# Fitting a nanobody to a bacterial Nudix hydrolase domain

A lone tryptophan sits in a loop of the site we are looking at, beside an arginine. Elsewhere the site offers strand backbone, an acidic loop and a glutamate-rich helix. Our target is a bacterial Nudix hydrolase domain-containing protein, and our binder is a nanobody.

Target sequence: MTPFKLLTLENQLTDRWLNYYEAVYQNHEHQLIHYHFVSRQADLTVNTLKQPLKAAAVGIFCLNQDASQVLLVKQFRLPLNDYIYGSPAGLIDPGETVEQTIQREIQEETGYQHVTVQQIFKPSYSTPGITDGAITQAICVITDATPGKAHLEAAEALDAVWVDRQTAQSILDHEKVSGRTQLLLWQWINGGLTLPSF

Starting nanobody: QVQLVETGGGSVQAGDSLTLSCAASERNFSKLRMGWYRQVPGKEREPVAALGYSSSYTNYADSVEGRFTISRDNAKNTMYLRMSSLKPEDTAVYYCAARWKHGYIDEPFYWGQGTQVTVSS

Predicted starting complex, target first:
């Protein structure tokens, strides 16, 4: 049973790719609830707001071959006016598969060309109280012959860094981190991520 | 912010060649990931070719591989699509598309207004 009936949905402001909506719901007591949220979708209607879950982006948690280090990016995030640590990530280009997006994003961010996808999770919501945005999280292994810091410096991948478990723990304790990366780092540090046999 | 202008479209015969150009108004052109899409009326826009900011990444739709070549000239802020052995089914509006190399900006593609390519049998 649904506790609310969606009555109206209005796109109140479009700024390039962000659309600010007002949804008006009615509860079982016939009271109106006005709720605002943001979407990348400009053409949502009462009939299309409920839709199958689809990711706009991929997050990529990358380990080196022996899973002793993880690849993080330290990036300035404009809505935060600050740097945070996260995983390589990017939007899925029109017509790309998730696997193609992973290979492209890693090559462009780091120069690595040999990425093995270990796990692709089904899409999940980022911040559903504010937005309908969703991403697909993946776990990958970089298998290039010369992984590590020396490669990143040669590729001029200045935002990217390989970290071991001790450094990752310090980042969890002392730095700003994206939510999915926080949980994956915690699991990896504590031995919770097991790579499949090759 | 990023303005893209396609040129080079026109009407040609099957088997002919045509080169499309996409000029960008962006000083940091080399940091754009770019591509070509096309659209036939009544159908969704489909990818044709993609080019990373590095010349080593290219990707082509199966229907055009071997016939089309995407390239870029960072000094001229221009991307190209060289189309050879054109077929009537290549008739479409061709769109240039660009997006920032990912990092601190999470923006979808900027699109040009399109240029018509018509291939007569």
């Amino acid at each position: 049973m649904t506790p609310f009936k969606l009555l109206t949905l209005e796109n109140q402001l479009t700024d390039r790719w962000l659309n600010y909506y007002e949804a008006v719901y009615q509860n079982h007591e016939h009271q109106l609830i006005h709720y605002h949220f943001v979407s990348r979708q400009a053409d949502l209607t009462v009939n299309t707001l409920k839709q199958p879950l689809k990711a706009a982006a991929v997050g990529i948690f990358c380990l080196n071959q022996d899973a002793s280090q993880v690849l993080l990016v330290k990036q300035f995030r404009l809505p935060l006016n600050d740097y945070i640590y996260g995983s390589p990530a990017g939007l899925i280009d029109p017509g790309e598969t998730v696997e193609q997006t992973i290979q492209r994003e890693i090559q462009e961010e780091t120069g690595y060309q040999h990425v093995t996808v270990q796990q692709i999770f089904k899409p999940s919501y980022s911040t559903p109280g504010i937005t309908d945005g969703a991403i697909t999280q993946a776990i990958c292994v970089i298998t290039d012959a010369t992984p590590g810091k020396a490669h990143l410096e040669a590729a001029e991948a200045l935002d990217a860094v390989w970290v071991d478990r001790q450094t990752a723990q310090s980042i969890l304790d002392h730095e700003k981190v994206s939510g999915r990366t926080q949980l994956l780092l915690w699991q990896w540090i504590n031995g919770g991520l097991t790579l499949p046999s090759f | 912010q990023v303005q893209l202008v396609e040129t080079g479209g026109g009407s040609v015969q099957a088997g002919d060649s045509l080169t499309l150009s996409c000029a960008a108004s962006e000083r940091n052109f080399s940091k754009l990931r770019m591509g070509w899409y096309r659209q036939v009326p009544g159908k969704e826009r489909e990818p044709v070719a993609a080019l990373g900011y590095s010349s080593s990444y290219t990707n082509y739709a199966d229907s055009v591989e071997g016939r089309f070549t995407i390239s870029r000239d960072n000094a001229k802020n221009t991307m190209y699509l060289r189309m050879s052995s054109l077929k009537p089914e290549d008739t479409a509006v061709y769109y240039c598309a660009a997006r920032w190399k990912h990092g601190y900006i999470d923006e979808p593609f900027y699109w040009g207004q399109g240029t018509q390519v018509t291939v007569s049998s």

All structures and effects on binding here are computed, not measured. Residues are numbered sequentially along each chain, without an antibody numbering scheme.

At the start, the nanobody's CDR2 loop meets the helix around target E108, CDR1 bridges that helix and target D93, and CDR3 reaches the strands and the tryptophan, W17. Each design is built on the current lead, the best so far, and compared with it.

## 1. G52L+G103S

We begin with two glycines: G52 in CDR2 grazes target E108, and G103 in CDR3 brushes target Q75 and R77. The pair of replacements is disfavored by the calculation, so we keep the starting design. No reliable pose emerges. One or both positions may need glycine's small size or flexibility.

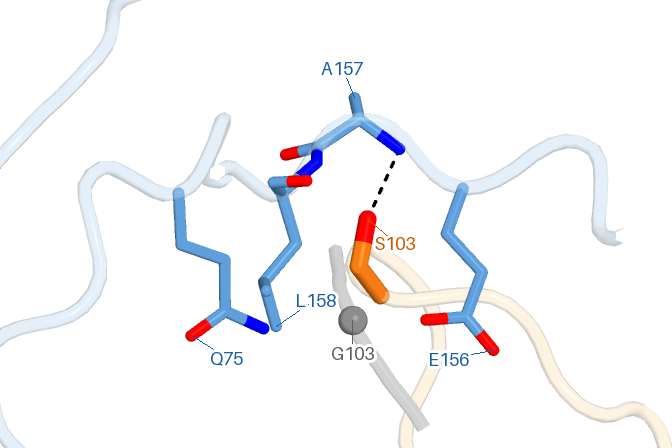
Here is G103S near target Q75, E156 and L158, with the old residue gray, the new one orange and the target's residues blue. Each close-up shows one of several predicted models, with close polar atoms joined by dashes; a bond that most other predictions lack is treated as absent in the text.

## 2. H102Y+P108Y

In CDR3, H102 hydrogen-bonds to the backbone of target A89, while P108 rests on target W17. The calculation disfavors this design and cannot place it with confidence. Two bulky rings may be more than the loop can fit against the target, though either could be responsible.

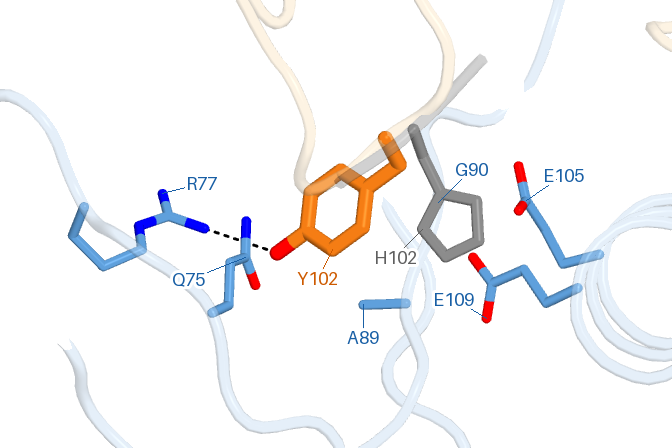
H102Y is shown among target Q75, R77, A89 and E109.

## 3. H102R+E107G

Now the histidine bonded to target A89 becomes arginine, and CDR3's E107, which lies against target W17, becomes glycine. This combination is favored and becomes the current lead.

R102 hydrogen-bonds to target Q75 and the backbones of S87 and A89, despite the positive R77 nearby. G107 hardly reaches W17, and binder S56 and D106 each lose a hydrogen bond. Arginine's reach and hydrogen-bond donors plausibly outweigh those losses, but we cannot separate the replacements.

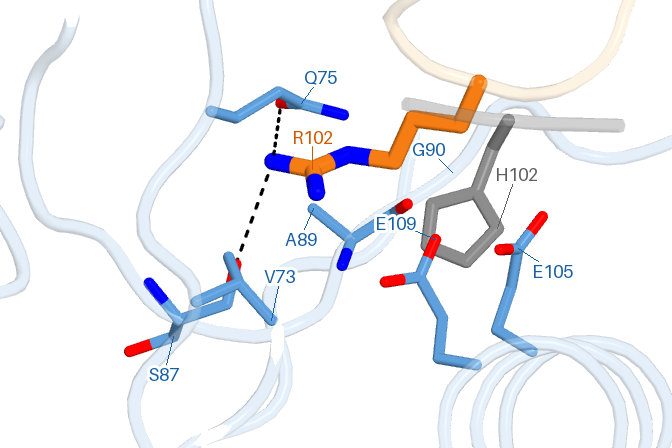
H102R appears with target Q75, S87, A89 and E109.

## 4. R102G+D106N

R102 holds the network around target Q75 and A89, and D106 in CDR3 forms a salt bridge with target R77. Replacing both is strongly disfavored. There is no dependable pose to inspect, but removing the arginine side chain and the aspartate's charge probably loosens CDR3's hold on the strands.

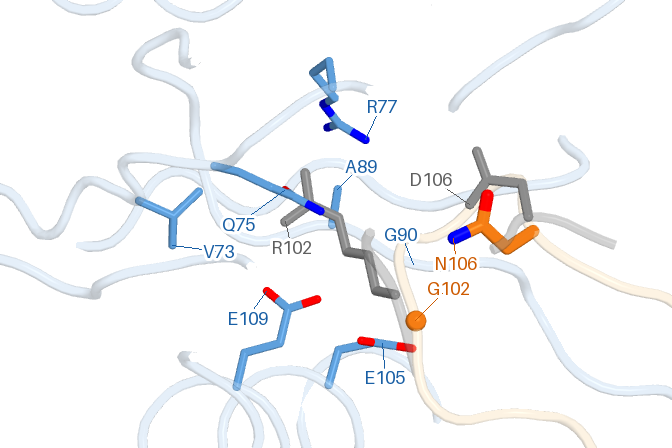
R102G+D106N is drawn with target Q75, R77 and A89.

## 5. R33Y+Y53D

R33 in CDR1 forms salt bridges with target D93 and E108. Y53 in CDR2 leans on E108 and bonds to its backbone. The calculation strongly disfavors the change, leaving the pose uncertain. Charge is a likely reason: we remove a positive group and add a negative one opposite an acidic surface.

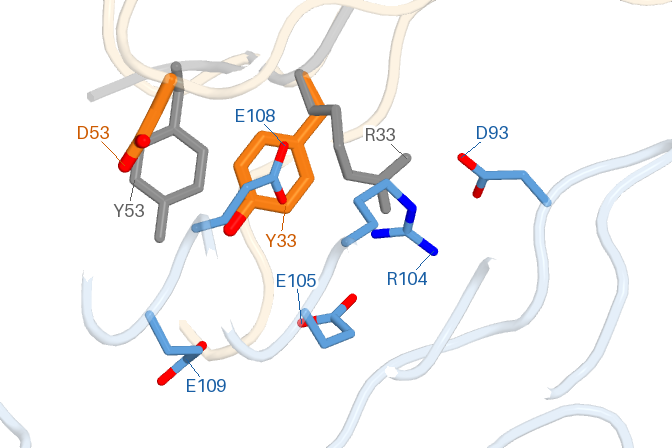
R33Y+Y53D is laid onto the earlier pose, beside target D93, R104 and E108.

## 6. G103A+G107E

These CDR3 glycines make only glancing contact, G103 with target F76 and R77, G107 with target W17. The design is disfavored. The restored E107 meets W17 and pairs with target R16, and A103 gains a backbone hydrogen bond to target Q75, but R102 loses its own bond to Q75. Perhaps the added methyl disturbs its neighbor; the contacts alone don't settle it.

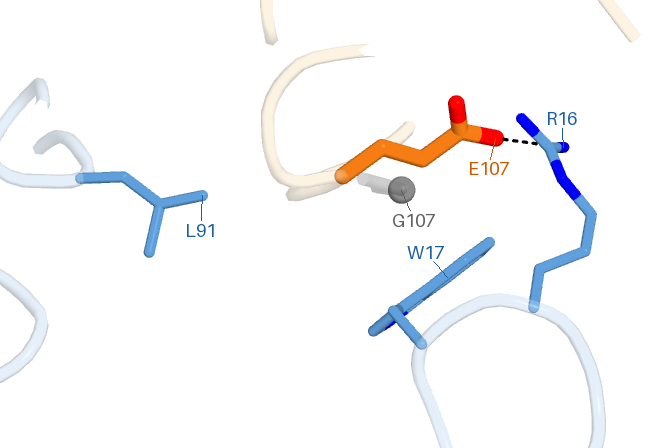
G107E is seen with target R16, W17 and L91.

## 7. P108A

Next we trim the CDR3 proline that sits against target R16 and W17. Alanine is favored by the calculation, and we carry it forward.

A108 still touches W17. Elsewhere, binder K101 and R102 gain salt bridges to target E156 and E109, respectively, while R33 loses its bridge to target E108 and D106 its bridge to R77. Removing proline's ring may let the loop settle more comfortably.

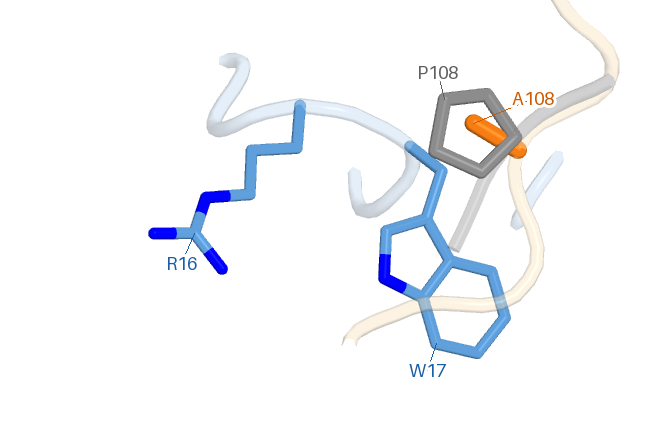
P108A is shown beside target R16 and W17.

## 8. S56L+D106W

S56 in CDR2 just reaches target Q107, and D106 now lies against target W17. With leucine and tryptophan there, the design is heavily disfavored and has no trustworthy pose. Large hydrophobic groups may suit these mostly polar surroundings poorly, or the aspartate's charge may be missed.

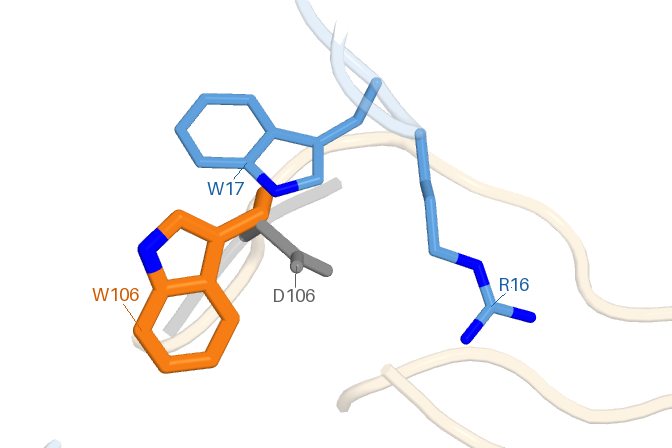
D106W appears next to target R16 and W17.

## 9. K101S+D106N

Here we neutralize two CDR3 residues: K101, paired with target E156, and D106, resting on target W17. The calculation disfavors this by a wide margin and finds no convincing pose. Asparagine nearly preserves aspartate's shape, so lost charge is a reasonable suspect, at either position.

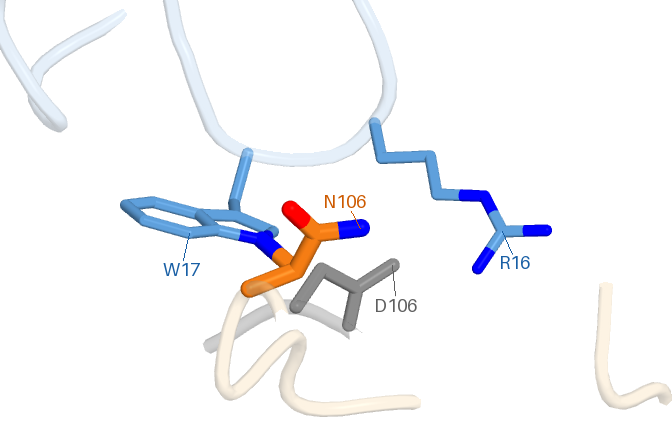
D106N is drawn alongside target R16 and W17.

## 10. R33Q+K101N

R33 pairs with target D93 while lying along target R104, and K101 pairs with target E156. Turning both into amides is strongly disfavored. The pose shifts, with Q33 only skimming target D93 and P94, and N101 scarcely reaching E153. The lost salt bridges probably help to position the nanobody.

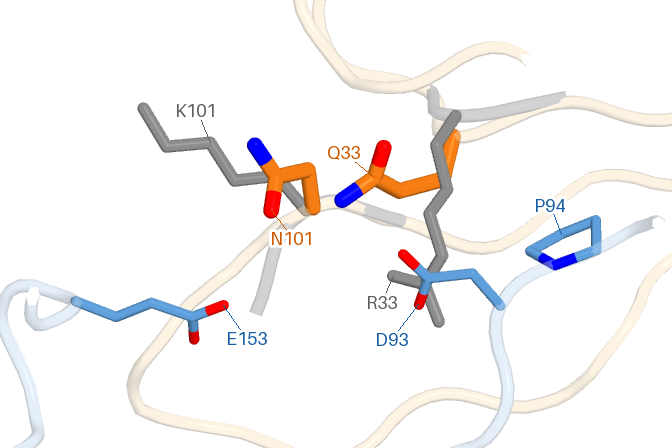
R33Q+K101N is shown with target D93, P94 and E153, the old binder laid onto the new pose.

## 11. Y57E+F109V

Consider two aromatic rings: Y57 in CDR2 covers target R104 and Q107, and F109 in CDR3 covers target D93 and P94. Their replacement is sharply disfavored by the calculation. The nanobody moves, E57 finds no lasting partner, and V109 only brushes P94. Broad rings seem to supply packing that these side chains cannot.

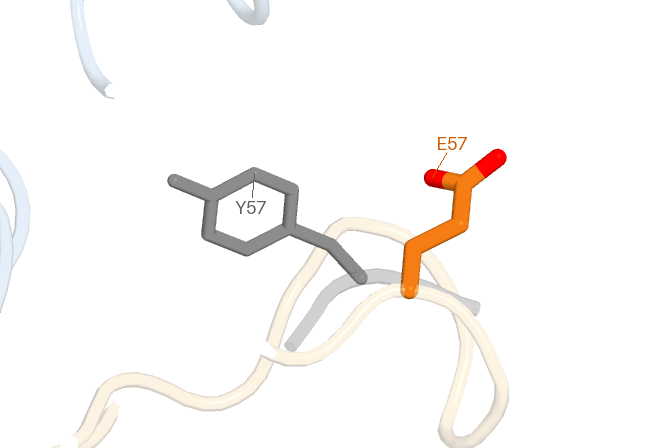
Y57E is shown with the old binder laid onto the new pose and no target residue near enough to draw.

## 12. S55G+S56R

In CDR2, S55 has no persistent target contact and S56 grazes target Q107. The calculation favors this design, making it the current lead.

G55 and R56 touch the helix only lightly. However, binder S54 gains hydrogen bonds to target E108 and Y57 reaches target Q103, while K101 lets go of E156. Glycine may help the loop turn, and arginine may suit the helix's negative charge; either could account for the gain.

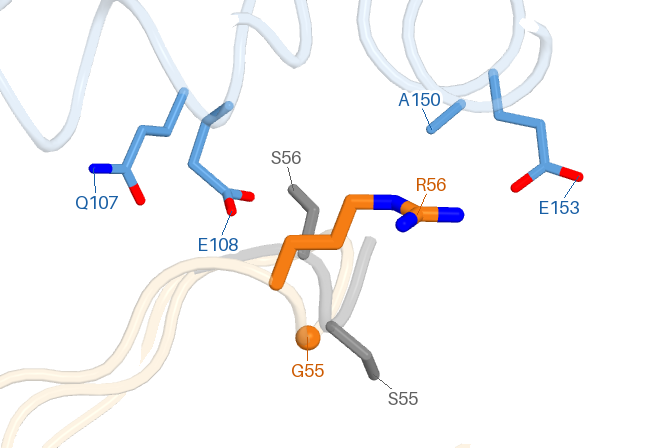
S55G+S56R appears with target Q107, E108, A150 and E153.

## 13. R33H

This time R33 changes alone. It currently bridges to target D93 and E105 and lies along R104. Histidine is strongly disfavored. H33 touches target D93 and P94 without a salt bridge, the pose shifts, and binder Y53 loses its hydrogen bonds to target E108. Arginine's length and charge together seem to matter, which also fits the tyrosine and glutamine designs.

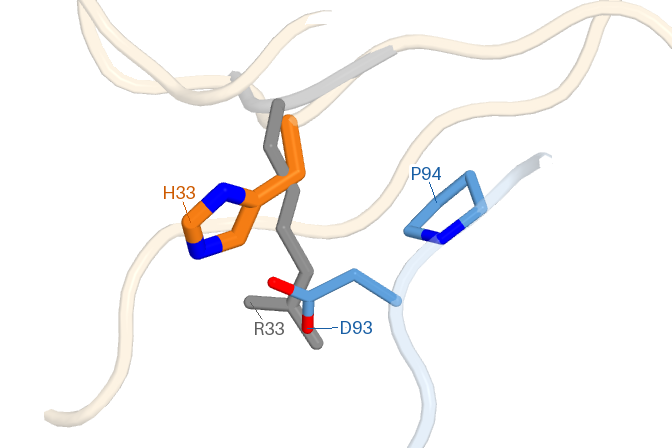
R33H is seen near target D93 and P94, with the old binder laid onto the new pose.

## 14. R99Y+F109L

R99 in CDR3 rests on target L91, bonds to the backbone of I92 and pairs with D93. F109 sits over target D93 and P94. The calculation heavily disfavors replacing them, and no pose is reliable. Losing a salt bridge and an aromatic ring together likely undermines contact with this target loop.

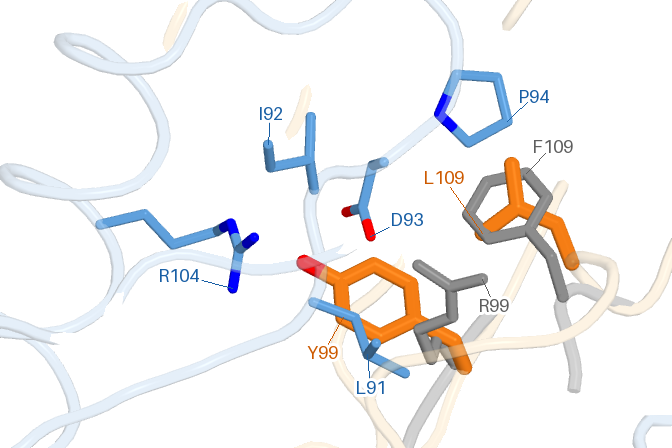
R99Y+F109L is laid onto the earlier pose, by target L91, I92, D93 and P94.

## 15. S54R+G107E

S54 in CDR2 hydrogen-bonds to target E108, while G107 only skims target W17 and L91. This pair is favored, and we take it as the current lead.

R54 lies on target E108 and bonds to the backbones of E108 and E109, and binder R56 settles against the helix, though Y53 and R102 give up some contacts. E107 touches W17 and L91 and forms a salt bridge with target R40. Both replacements could contribute, but G107E also appears in disfavored design 6, so its own value is unclear.

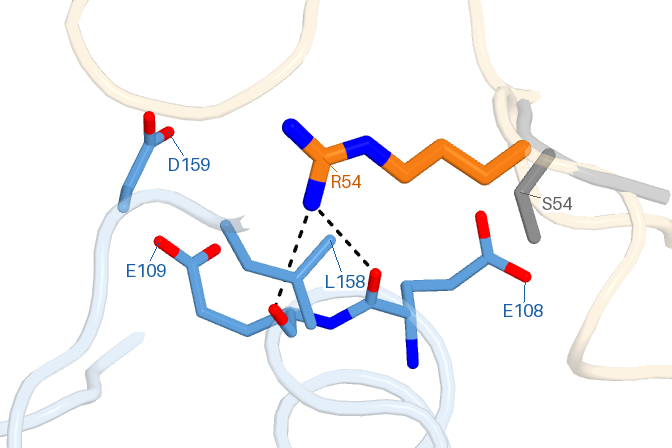
S54R is drawn with target E108, E109, L158 and D159.

## 16. Y53F+A108L

Y53 uses its backbone to hydrogen-bond with target E108, and A108 touches target R16. The calculation disfavors this design. F53 keeps the bond and L108 reaches both R16 and W17, but binder R54 loses its bond to the backbone of target E109. That loss may outweigh the added packing, although we can't say which replacement causes it.

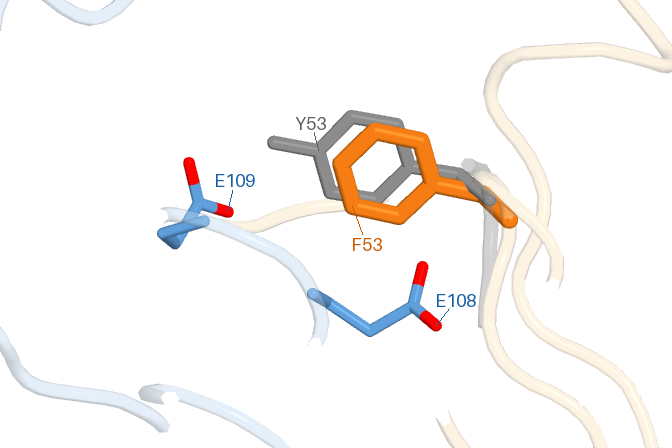
Y53F is shown beside target E108 and E109.

## What this target wants

Design 15 is the overall best, strongly favored over the start and with a confidently predicted interface. It carries S54R+S55G+S56R+H102R+P108A, with position 107 back at its original glutamate.

Final nanobody: QVQLVETGGGSVQAGDSLTLSCAASERNFSKLRMGWYRQVPGKEREPVAALGYRGRYTNYADSVEGRFTISRDNAKNTMYLRMSSLKPEDTAVYYCAARWKRGYIDEAFYWGQGTQVTVSS

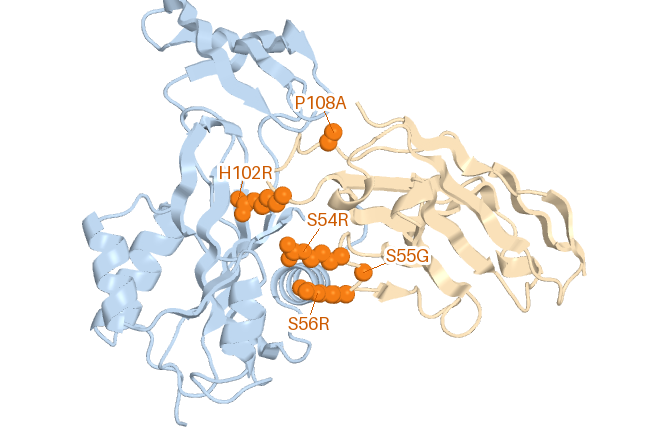
The whole final complex has the target in pale blue, the binder in pale orange, and side chains that differ from the start as orange spheres.

So what should we take away? At the target's D93 and P94 loop, the predictions favor long positive side chains with aromatic support. Binder R33 and R99 pair with D93, while F109 and the framework residues Y37 and W111 lie against P94. The case is clearest for R33, the one tested alone.

Along the helix around target E108, they favor a CDR2 with arginines at 54 and 56, glycine at 55 and tyrosine at 57, combining packing with backbone hydrogen bonds.

In CDR3, they favor arginine at 102 by target Q75 and A89, and a small alanine at 108 by target R16. Binder K101 pairs with target D159, and the acidic D106 and E107 meet the tryptophan we began with.

Most replacements come in pairs, so individual blame stays tentative. Still, the predictions argue against neutralizing binder positions 33, 99, 101, 102 and 106, putting acids into CDR2, removing the rings at 57 and 109, or adding bulk at 52, 103 and 108.